Client: The target is YfcL protein from Vibrionaceae: MIQEYEEKILDLIDAMVETASDDELFASGYLRGHISLAAADCEQEGMDEVATLKARVDESLKSNANELNPSDQVLVRNFWASLQEQAG

The starting antibody Fv is: VH: EVQLVESGGGLVQPGGSLRLSCAASGFPSGYFIAHWVRQAPGKGLEWVARIASLYGATRYADSVKGRFTISADTSKNTAYLQMNSLRAEDTAVYYCSRMDTYHSARANVWGQGTLVTVSS VL: DIQMTQSPSSLSASVGDRVTITCRASQDISHRLAWYQQKPGKAPKLLIYSADYLESGVPSRFSGSRSGTDFTLTISSLQPEDFATYYCQQRDKLTHTFGQGTKVEIK

Predicted starting complex, target first:
Amino acid sequence: MIQEYEEKILDLIDAMVETASDDELFASGYLRGHISLAAADCEQEGMDEVATLKARVDESLKSNANELNPSDQVLVRNFWASLQEQAG
Amino acid sequence: EVQLVESGGGLVQPGGSLRLSCAASGFPSGYFIAHWVRQAPGKGLEWVARIASLYGATRYADSVKGRFTISADTSKNTAYLQMNSLRAEDTAVYYCSRMDTYHSARANVWGQGTLVTVSS
Amino acid sequence: DIQMTQSPSSLSASVGDRVTITCRASQDISHRLAWYQQKPGKAPKLLIYSADYLESGVPSRFSGSRSGTDFTLTISSLQPEDFATYYCQQRDKLTHTFGQGTKVEIK
């Protein structure tokens, strides 16, 4: 279920905030925006598979990569991978 | 072009209060992480405080805990430093800096500073 | 708090010299260290972040490195515009303390 997965991702982000570095706080905020938009798009299209959400987030990050310098692109990608690993 | 402008500095007596502002222009609206860093005359840089505006997550140097409060108004793209119970050792130029997502998520922009003088 | 021991406090060098400045953290800070340049009367300028990433627009003669809790800023060939004071800053989760600074002067 996409909503349950999104909530789990947000809970993981909230849990790290008190000890997070500035890089992690930035990456989580940037990523959170992309996840919310992708989840809303999936809901409007009647999609509920987590794999679909993940693919849409990956595509959203790729298509907007020019907003970030190369090191920040790596930072966000790695943070997204870490959250996915933690959330299952 | 992106800019940060500090304001609110001035001369104040010990025990007094000042509120500093850090206004951003040329940045997109939204969340930001802002820092205050100070430099006493002839001295090095001293980190003072940080806020992550999306989460309201604040951190303070031990030298200012309980006396200074950092805050943010994301609708005005502005960070603030409320300084209470000021002491002579708080005399410094106060800089703000931001890491922001405008064109680059890691743009580190500094203002030119605002002078705070705490003297009888 | 994490203490940053920066050395040397000052150095004299000539244009073309290789300059090395070090910071030691009192505990592990991973790669969470930045280097800044400051000229008199000016705001600091970010040079290096995350220990060894060059900030956009900073000349490639600047580089950073890390070995455990020891961090190094290197200027491979000093230029006239590089005479300034340099600071390291640890950017760990709880605090963001600076080193005391290194003044680089003309020999």

Consultant: All structures and binding outcomes here are predictions, with no affinity measurements behind them.

Client: Numbering each chain sequentially, what happens with heavy-chain A52V + light-chain R32S?

Consultant: The calculation disfavors the pair. A52 in CDR-H2 only grazes target L25, as R32 in CDR-L1 does target S21 and E24. The variant cannot be placed reliably, and those faint contacts do not explain why. The starting design remains the template.

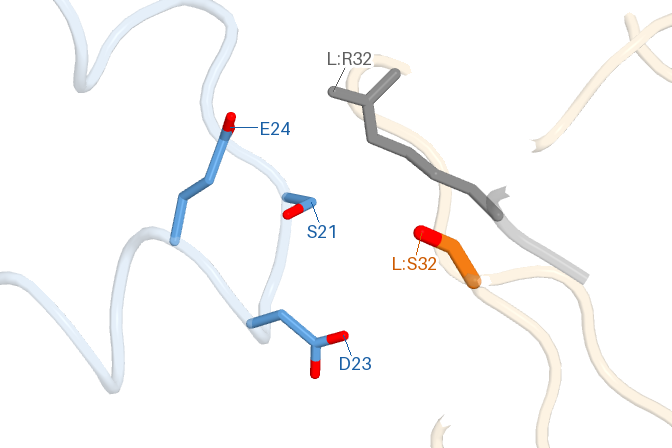
Light-chain R32S near target S21, D23 and E24, with the old side chain gray, the new one orange and target residues blue. Here and below, any dashes link polar atoms that lie close in one sampled model; a bond that most other predictions lack is treated as absent in the text.

Client: And heavy-chain Y31L + A52L?

Consultant: These replacements are predicted to destabilize the complex. Y31 in CDR-H1 has no lasting target contact to lose, while position 52 gains bulk beside target L25. With the binding arrangement uncertain, the cause stays open.

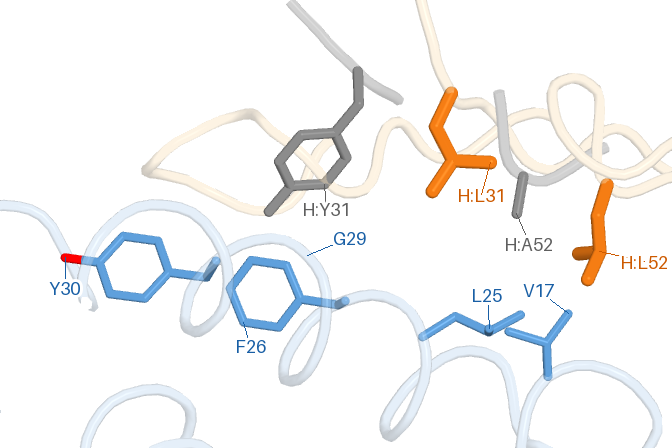
Heavy-chain Y31L + A52L with target V17, L25, F26, G29 and Y30.

Client: What about heavy-chain R106K + light-chain Y49F?

Consultant: This trial is disfavored. R106 in CDR-H3 forms a salt bridge with target D72, and framework Y49 rests against target S71. Lysine keeps the charge but loses arginine's broad hydrogen-bonding group, and phenylalanine loses a hydroxyl. Either could matter, but no dependable structure emerges.

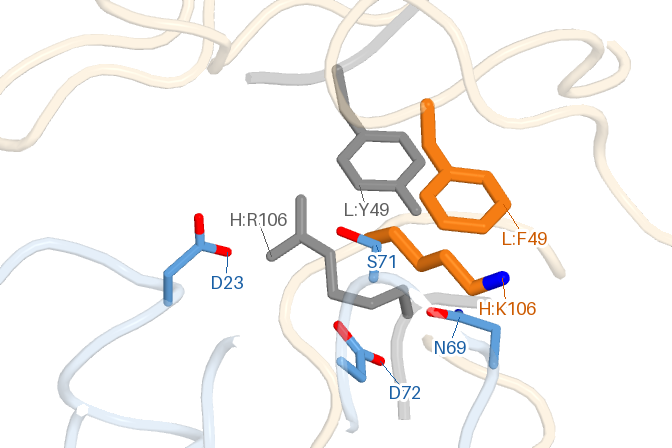
Heavy-chain R106K + light-chain Y49F with target D23, N69, S71 and D72.

Client: How does heavy-chain T101L + light-chain L94A fare?

Consultant: It is strongly favored by the calculation and becomes the template. In CDR-H3, T101 makes no consistent contact, whereas leucine reaches target F26, a natural hydrophobic partner. In CDR-L3, L94 only brushes target E18, while alanine lies against target T19 and hydrogen-bonds to it backbone to backbone, perhaps because the loops can approach more closely.

Heavy-chain R50 also trades its salt bridge with target D22 for hydrogen bonds to the backbone of target V17 and E18. Neither replacement can take sole credit.

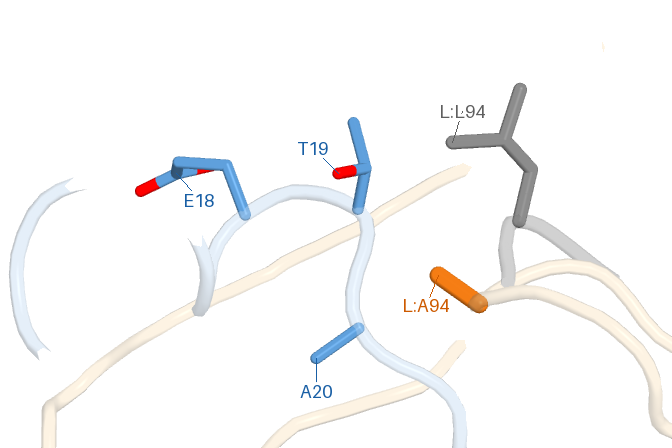
Light-chain L94A beside target E18, T19 and A20.

Client: What follows from heavy-chain L54I + R59E, both in CDR-H2?

Consultant: The complex is predicted to be less stable. Position 54 loses its faint contact with target G29. R59 lies against target E18, but glutamate hardly reaches it, plausibly because like charges repel. Heavy-chain R50 regains its salt bridge while losing those backbone bonds, so that bridge alone does not ensure a better prediction.

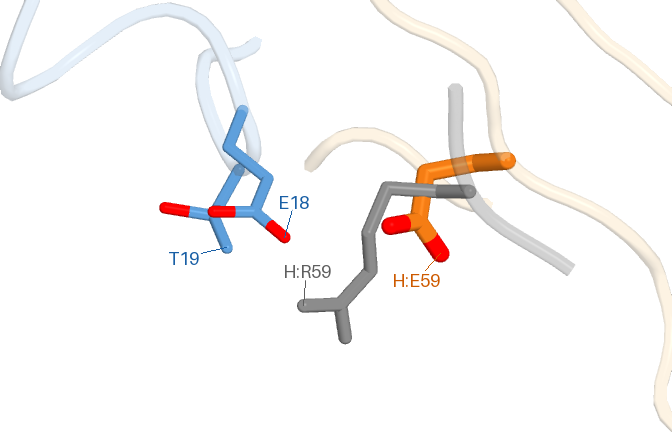
Heavy-chain R59E near target E18 and T19.

Client: And heavy-chain Y55L + light-chain K93G?

Consultant: The calculation strongly disfavors them. Y55 in CDR-H2 covers target I13, V17, L25 and R32 and hydrogen-bonds to target S28, while K93 in CDR-L3 skims target T19, A20 and S21. The new arrangement is unresolved. Leucine lacks both the ring and the polar group, and glycine may loosen its loop, so either could contribute.

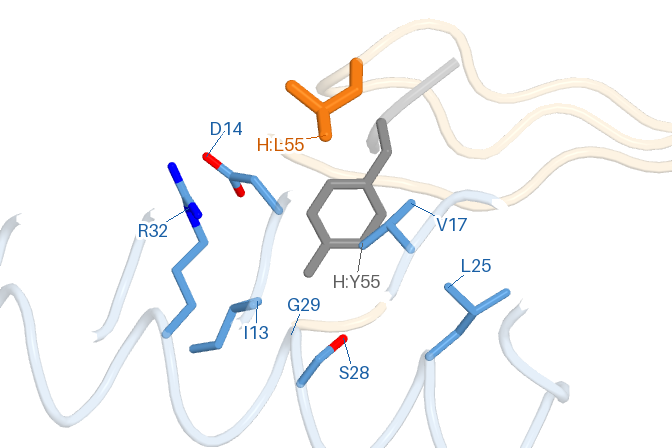
Heavy-chain Y55L among target I13, D14, V17, L25, S28, G29 and R32.

Client: What does heavy-chain A52V + light-chain R32S do on the present template?

Consultant: Here it is predicted to stabilize the complex, and both replacements are carried forward. A52 touches target L25, whereas the larger valine meets hydrophobic target V17. S32 gives up arginine's marginal contacts with target S21 and D23. Among heavy-chain neighbors, L101 reaches target L25, Y55 hydrogen-bonds to target D14, and R50 bridges to target D22 again.

The same pair is disfavored on the starting design, so its value appears to depend on the surrounding residues.

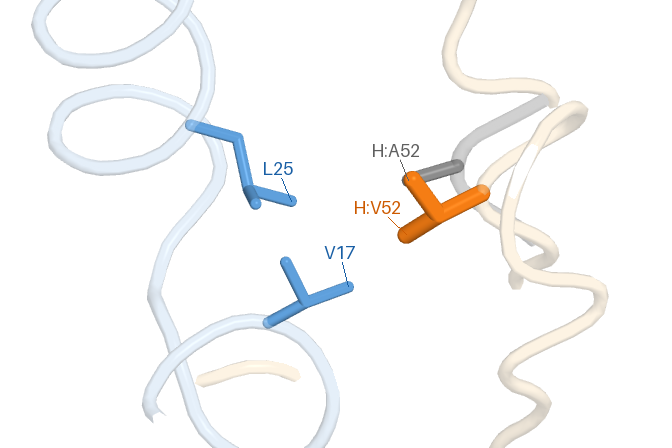
Heavy-chain A52V with target V17 and L25.

Client: What about heavy-chain M99H + R106H in CDR-H3?

Consultant: That combination is disfavored. M99 lies against target D22 and F26, but histidine only grazes D22. R106 touches target F26 and forms salt bridges with target D23 and D72, which H106 does not retain. Being shorter and mostly uncharged, histidine probably suits this acidic patch less well.

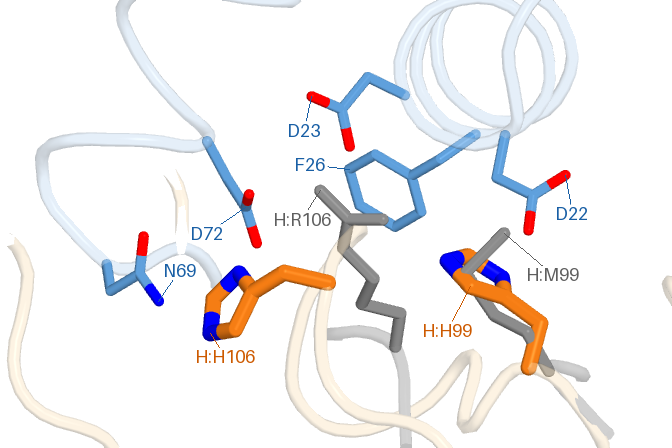
Heavy-chain M99H + R106H near target D22, D23, F26, N69 and D72, with the old binder laid onto the new pose.

Client: And heavy-chain H103F + R106W in the same loop?

Consultant: A large destabilization is predicted. H103 has no regular partner, and phenylalanine gains just a glancing contact with target F26. W106 holds none of arginine's contacts, and heavy-chain L101 leaves F26. Added aromatic surface seems a poor exchange for charge pairing here.

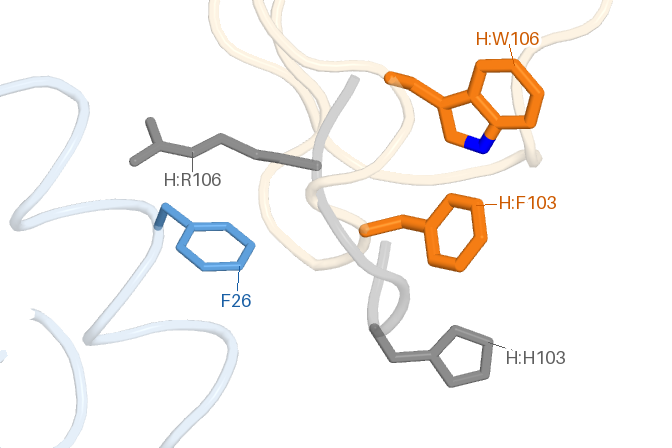
Heavy-chain H103F + R106W near target F26, with the old binder laid onto the new pose.

Client: How about heavy-chain A105V + R106I?

Consultant: This is heavily disfavored. A105 in CDR-H3 sits just within reach of target E67. The variant's placement is too uncertain to describe, but isoleucine cannot form salt bridges with target D23 and D72, a plausible cost.

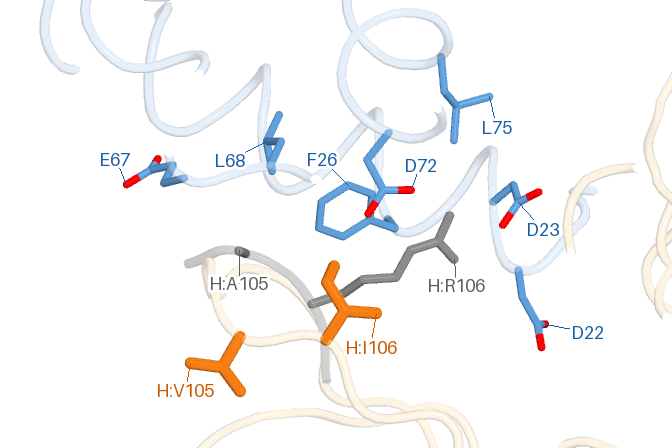
Heavy-chain A105V + R106I with target D22, D23, F26, E67, L68, D72 and L75.

Client: What happens with heavy-chain Y55H + A105V?

Consultant: Predicted stability is essentially unchanged, and the template stays. Histidine keeps tyrosine's hydrogen bond to target D14 and its contact with target V17, though not the bond to target R32. A polar ring may therefore suffice. V105 loses the slight contact with target E67. Its tolerance here points toward R106I as the greater problem in the previous trial, without proving it.

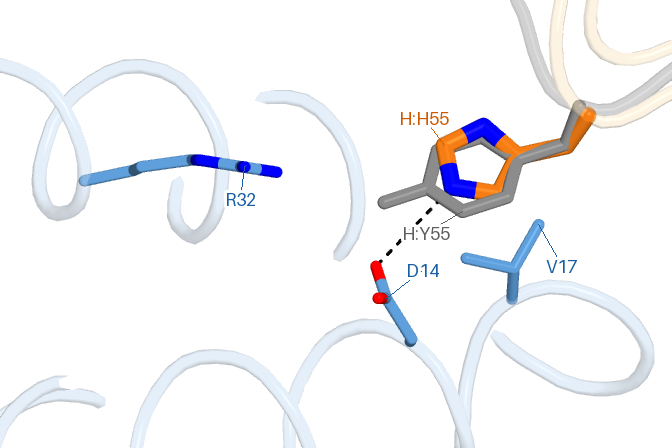
Heavy-chain Y55H with target D14, V17 and R32.

Client: And light-chain Y49K + A94L?

Consultant: The calculation disfavors these replacements. Y49 rests on target N69 and S71, whereas lysine only brushes target N69 and D72, forming no salt bridge. L94 touches target A20 as well as alanine's partner, T19. However, heavy-chain R50 loses its bond to the target V17 backbone, and heavy-chain L101 leaves target F26. The local gain may be outweighed by such losses.

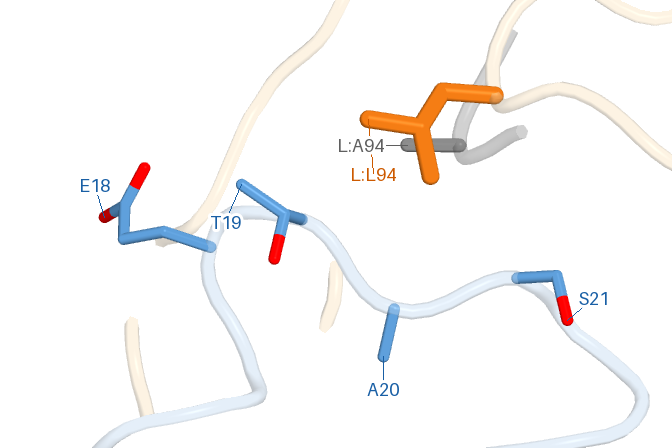
Light-chain A94L beside target E18, T19, A20 and S21.

Client: What do light-chain D92Y + H96V in CDR-L3 do?

Consultant: They are predicted to destabilize the complex substantially. Position 92 skims target S21 either way, while V96 loses histidine's faint contact with target D22. Heavy-chain R50 also loses its salt bridge to D22 and its bond to the target V17 backbone. H96 may support this polar cluster in a way valine cannot, though D92Y could contribute.

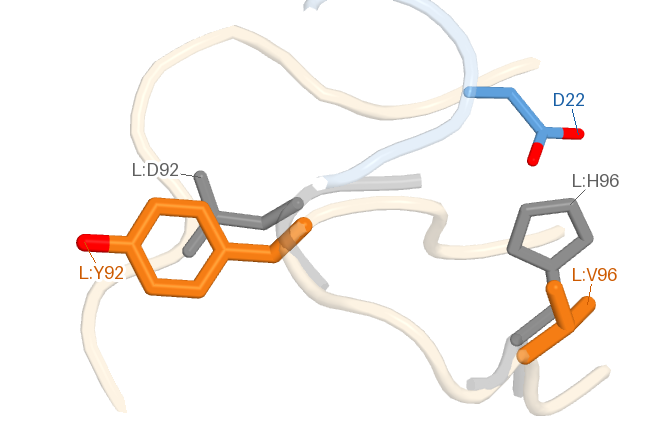
Light-chain D92Y + H96V with target D22.

Client: How does heavy-chain H35W + S104Y turn out?

Consultant: It is strongly disfavored. In CDR-H3, S104 only grazes target F26 and Y30, while tyrosine settles against target Y30 and E67. But in CDR-H1, W35 loses histidine's hydrogen bond to target D22, and heavy-chain R50 and M99 also lose their hold on D22. Tryptophan may crowd a site that matters more than the added contacts.

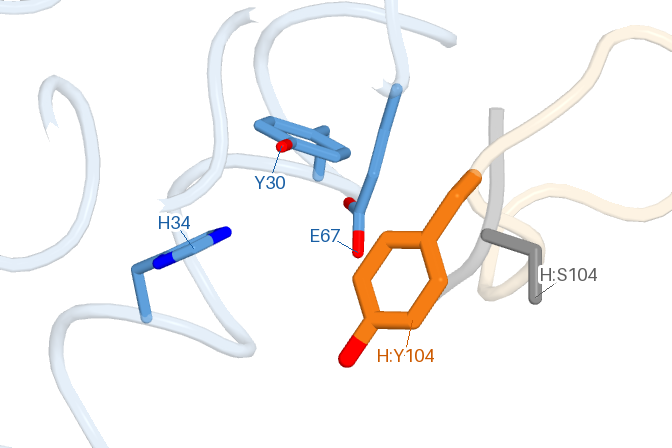
Heavy-chain S104Y near target Y30, H34 and E67.

Client: And heavy-chain M99H + light-chain R91T?

Consultant: Again the calculation is strongly unfavorable. H99 hydrogen-bonds to target D22 but lacks methionine's contact with target F26, which heavy-chain L101 also leaves. Position 91 in CDR-L3 stays marginally in touch with target S21, though threonine removes a positive charge from an interface with an acidic target. Both trials with H99 lose its F26 contact, suggesting that a flexible hydrophobic side chain fits better.

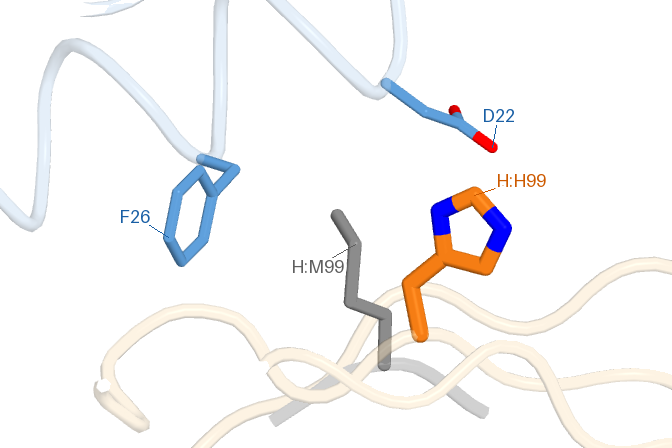
Heavy-chain M99H with target D22 and F26.

Client: What about heavy-chain I33L + R50N?

Consultant: The predicted complex is far less stable. I33 in CDR-H1 touches target D22 and L25, while leucine keeps only L25. R50 in CDR-H2 bridges to D22 and hydrogen-bonds to the backbone of target V17 and A20; the shorter, neutral asparagine sustains none of this. Heavy-chain H35 also loses its D22 bond, suggesting that the polar network unravels.

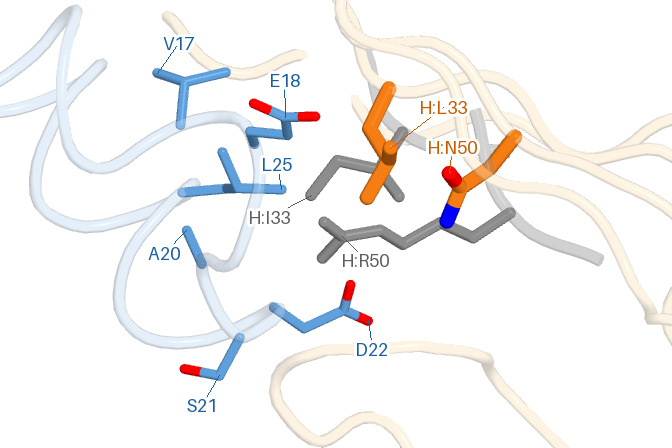
Heavy-chain I33L + R50N with target V17, E18, A20, S21, D22 and L25.

Client: And heavy-chain I33L + light-chain K93T?

Consultant: This pair is favored and becomes the template. With R50 present, L33 keeps isoleucine's contacts with target D22 and L25, which makes R50N the likelier cause of the previous loss. K93 skims target A20 and S21, and threonine only S21. Light-chain H96 gains a hydrogen bond to D22, while heavy-chain L101 leaves target F26. The new bond may help, but these small shifts do not clearly explain the gain.

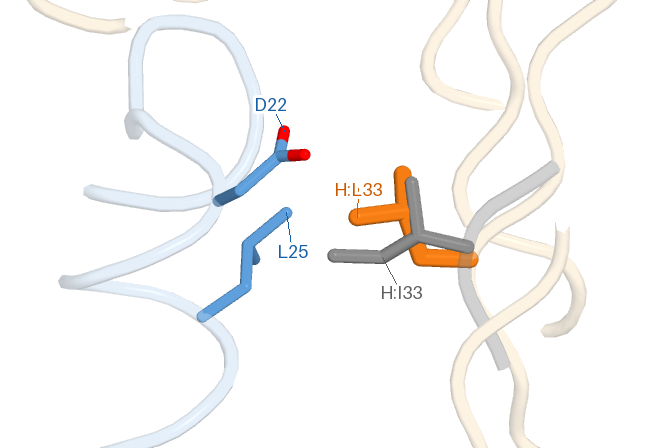
Heavy-chain I33L with target D22 and L25.

Client: Which design is best overall?

Consultant: The last template, carrying heavy-chain I33L + A52V + T101L and light-chain R32S + K93T + L94A. The calculation favors it strongly over the start and models its interface with confidence.

Its sequence is: VH: EVQLVESGGGLVQPGGSLRLSCAASGFPSGYFLAHWVRQAPGKGLEWVARIVSLYGATRYADSVKGRFTISADTSKNTAYLQMNSLRAEDTAVYYCSRMDLYHSARANVWGQGTLVTVSS VL: DIQMTQSPSSLSASVGDRVTITCRASQDISHSLAWYQQKPGKAPKLLIYSADYLESGVPSRFSGSRSGTDFTLTISSLQPEDFATYYCQQRDTATHTFGQGTKVEIK

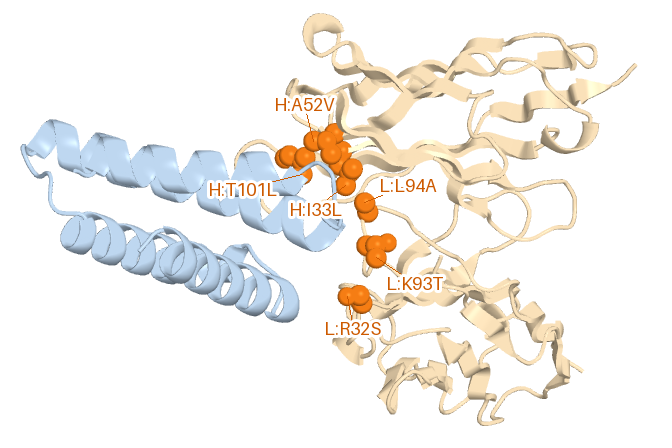
The whole final complex, with the target pale blue, the binder pale orange and side chains that differ from the start as orange spheres.

Client: What does this target want from a binder?

Consultant: The predictions favor polar partners around target D22, supplied by heavy-chain H35 and light-chain H96, and arginines along the acidic surface. In the heavy chain, R50 bonds to the backbone of target V17 and A20, R59 pairs with target E18, and R106 pairs with target D23 and D72.

They also favor moderately sized hydrophobic side chains over target V17, L25 and F26, here heavy-chain L33, V52, M99 and L101. Heavy-chain position 55 suits a hydrogen-bonding ring facing target D14. In the light chain, small A94 fits beside target T19, and Y49 and Y53 cover target N69, P70 and S71.

Since every replacement comes paired, individual effects remain inferences. Still, the predictions argue against removing those arginines, placing an acid opposite target E18, crowding or stripping the histidines around target D22, or adding bulky contacts at the expense of that polar network.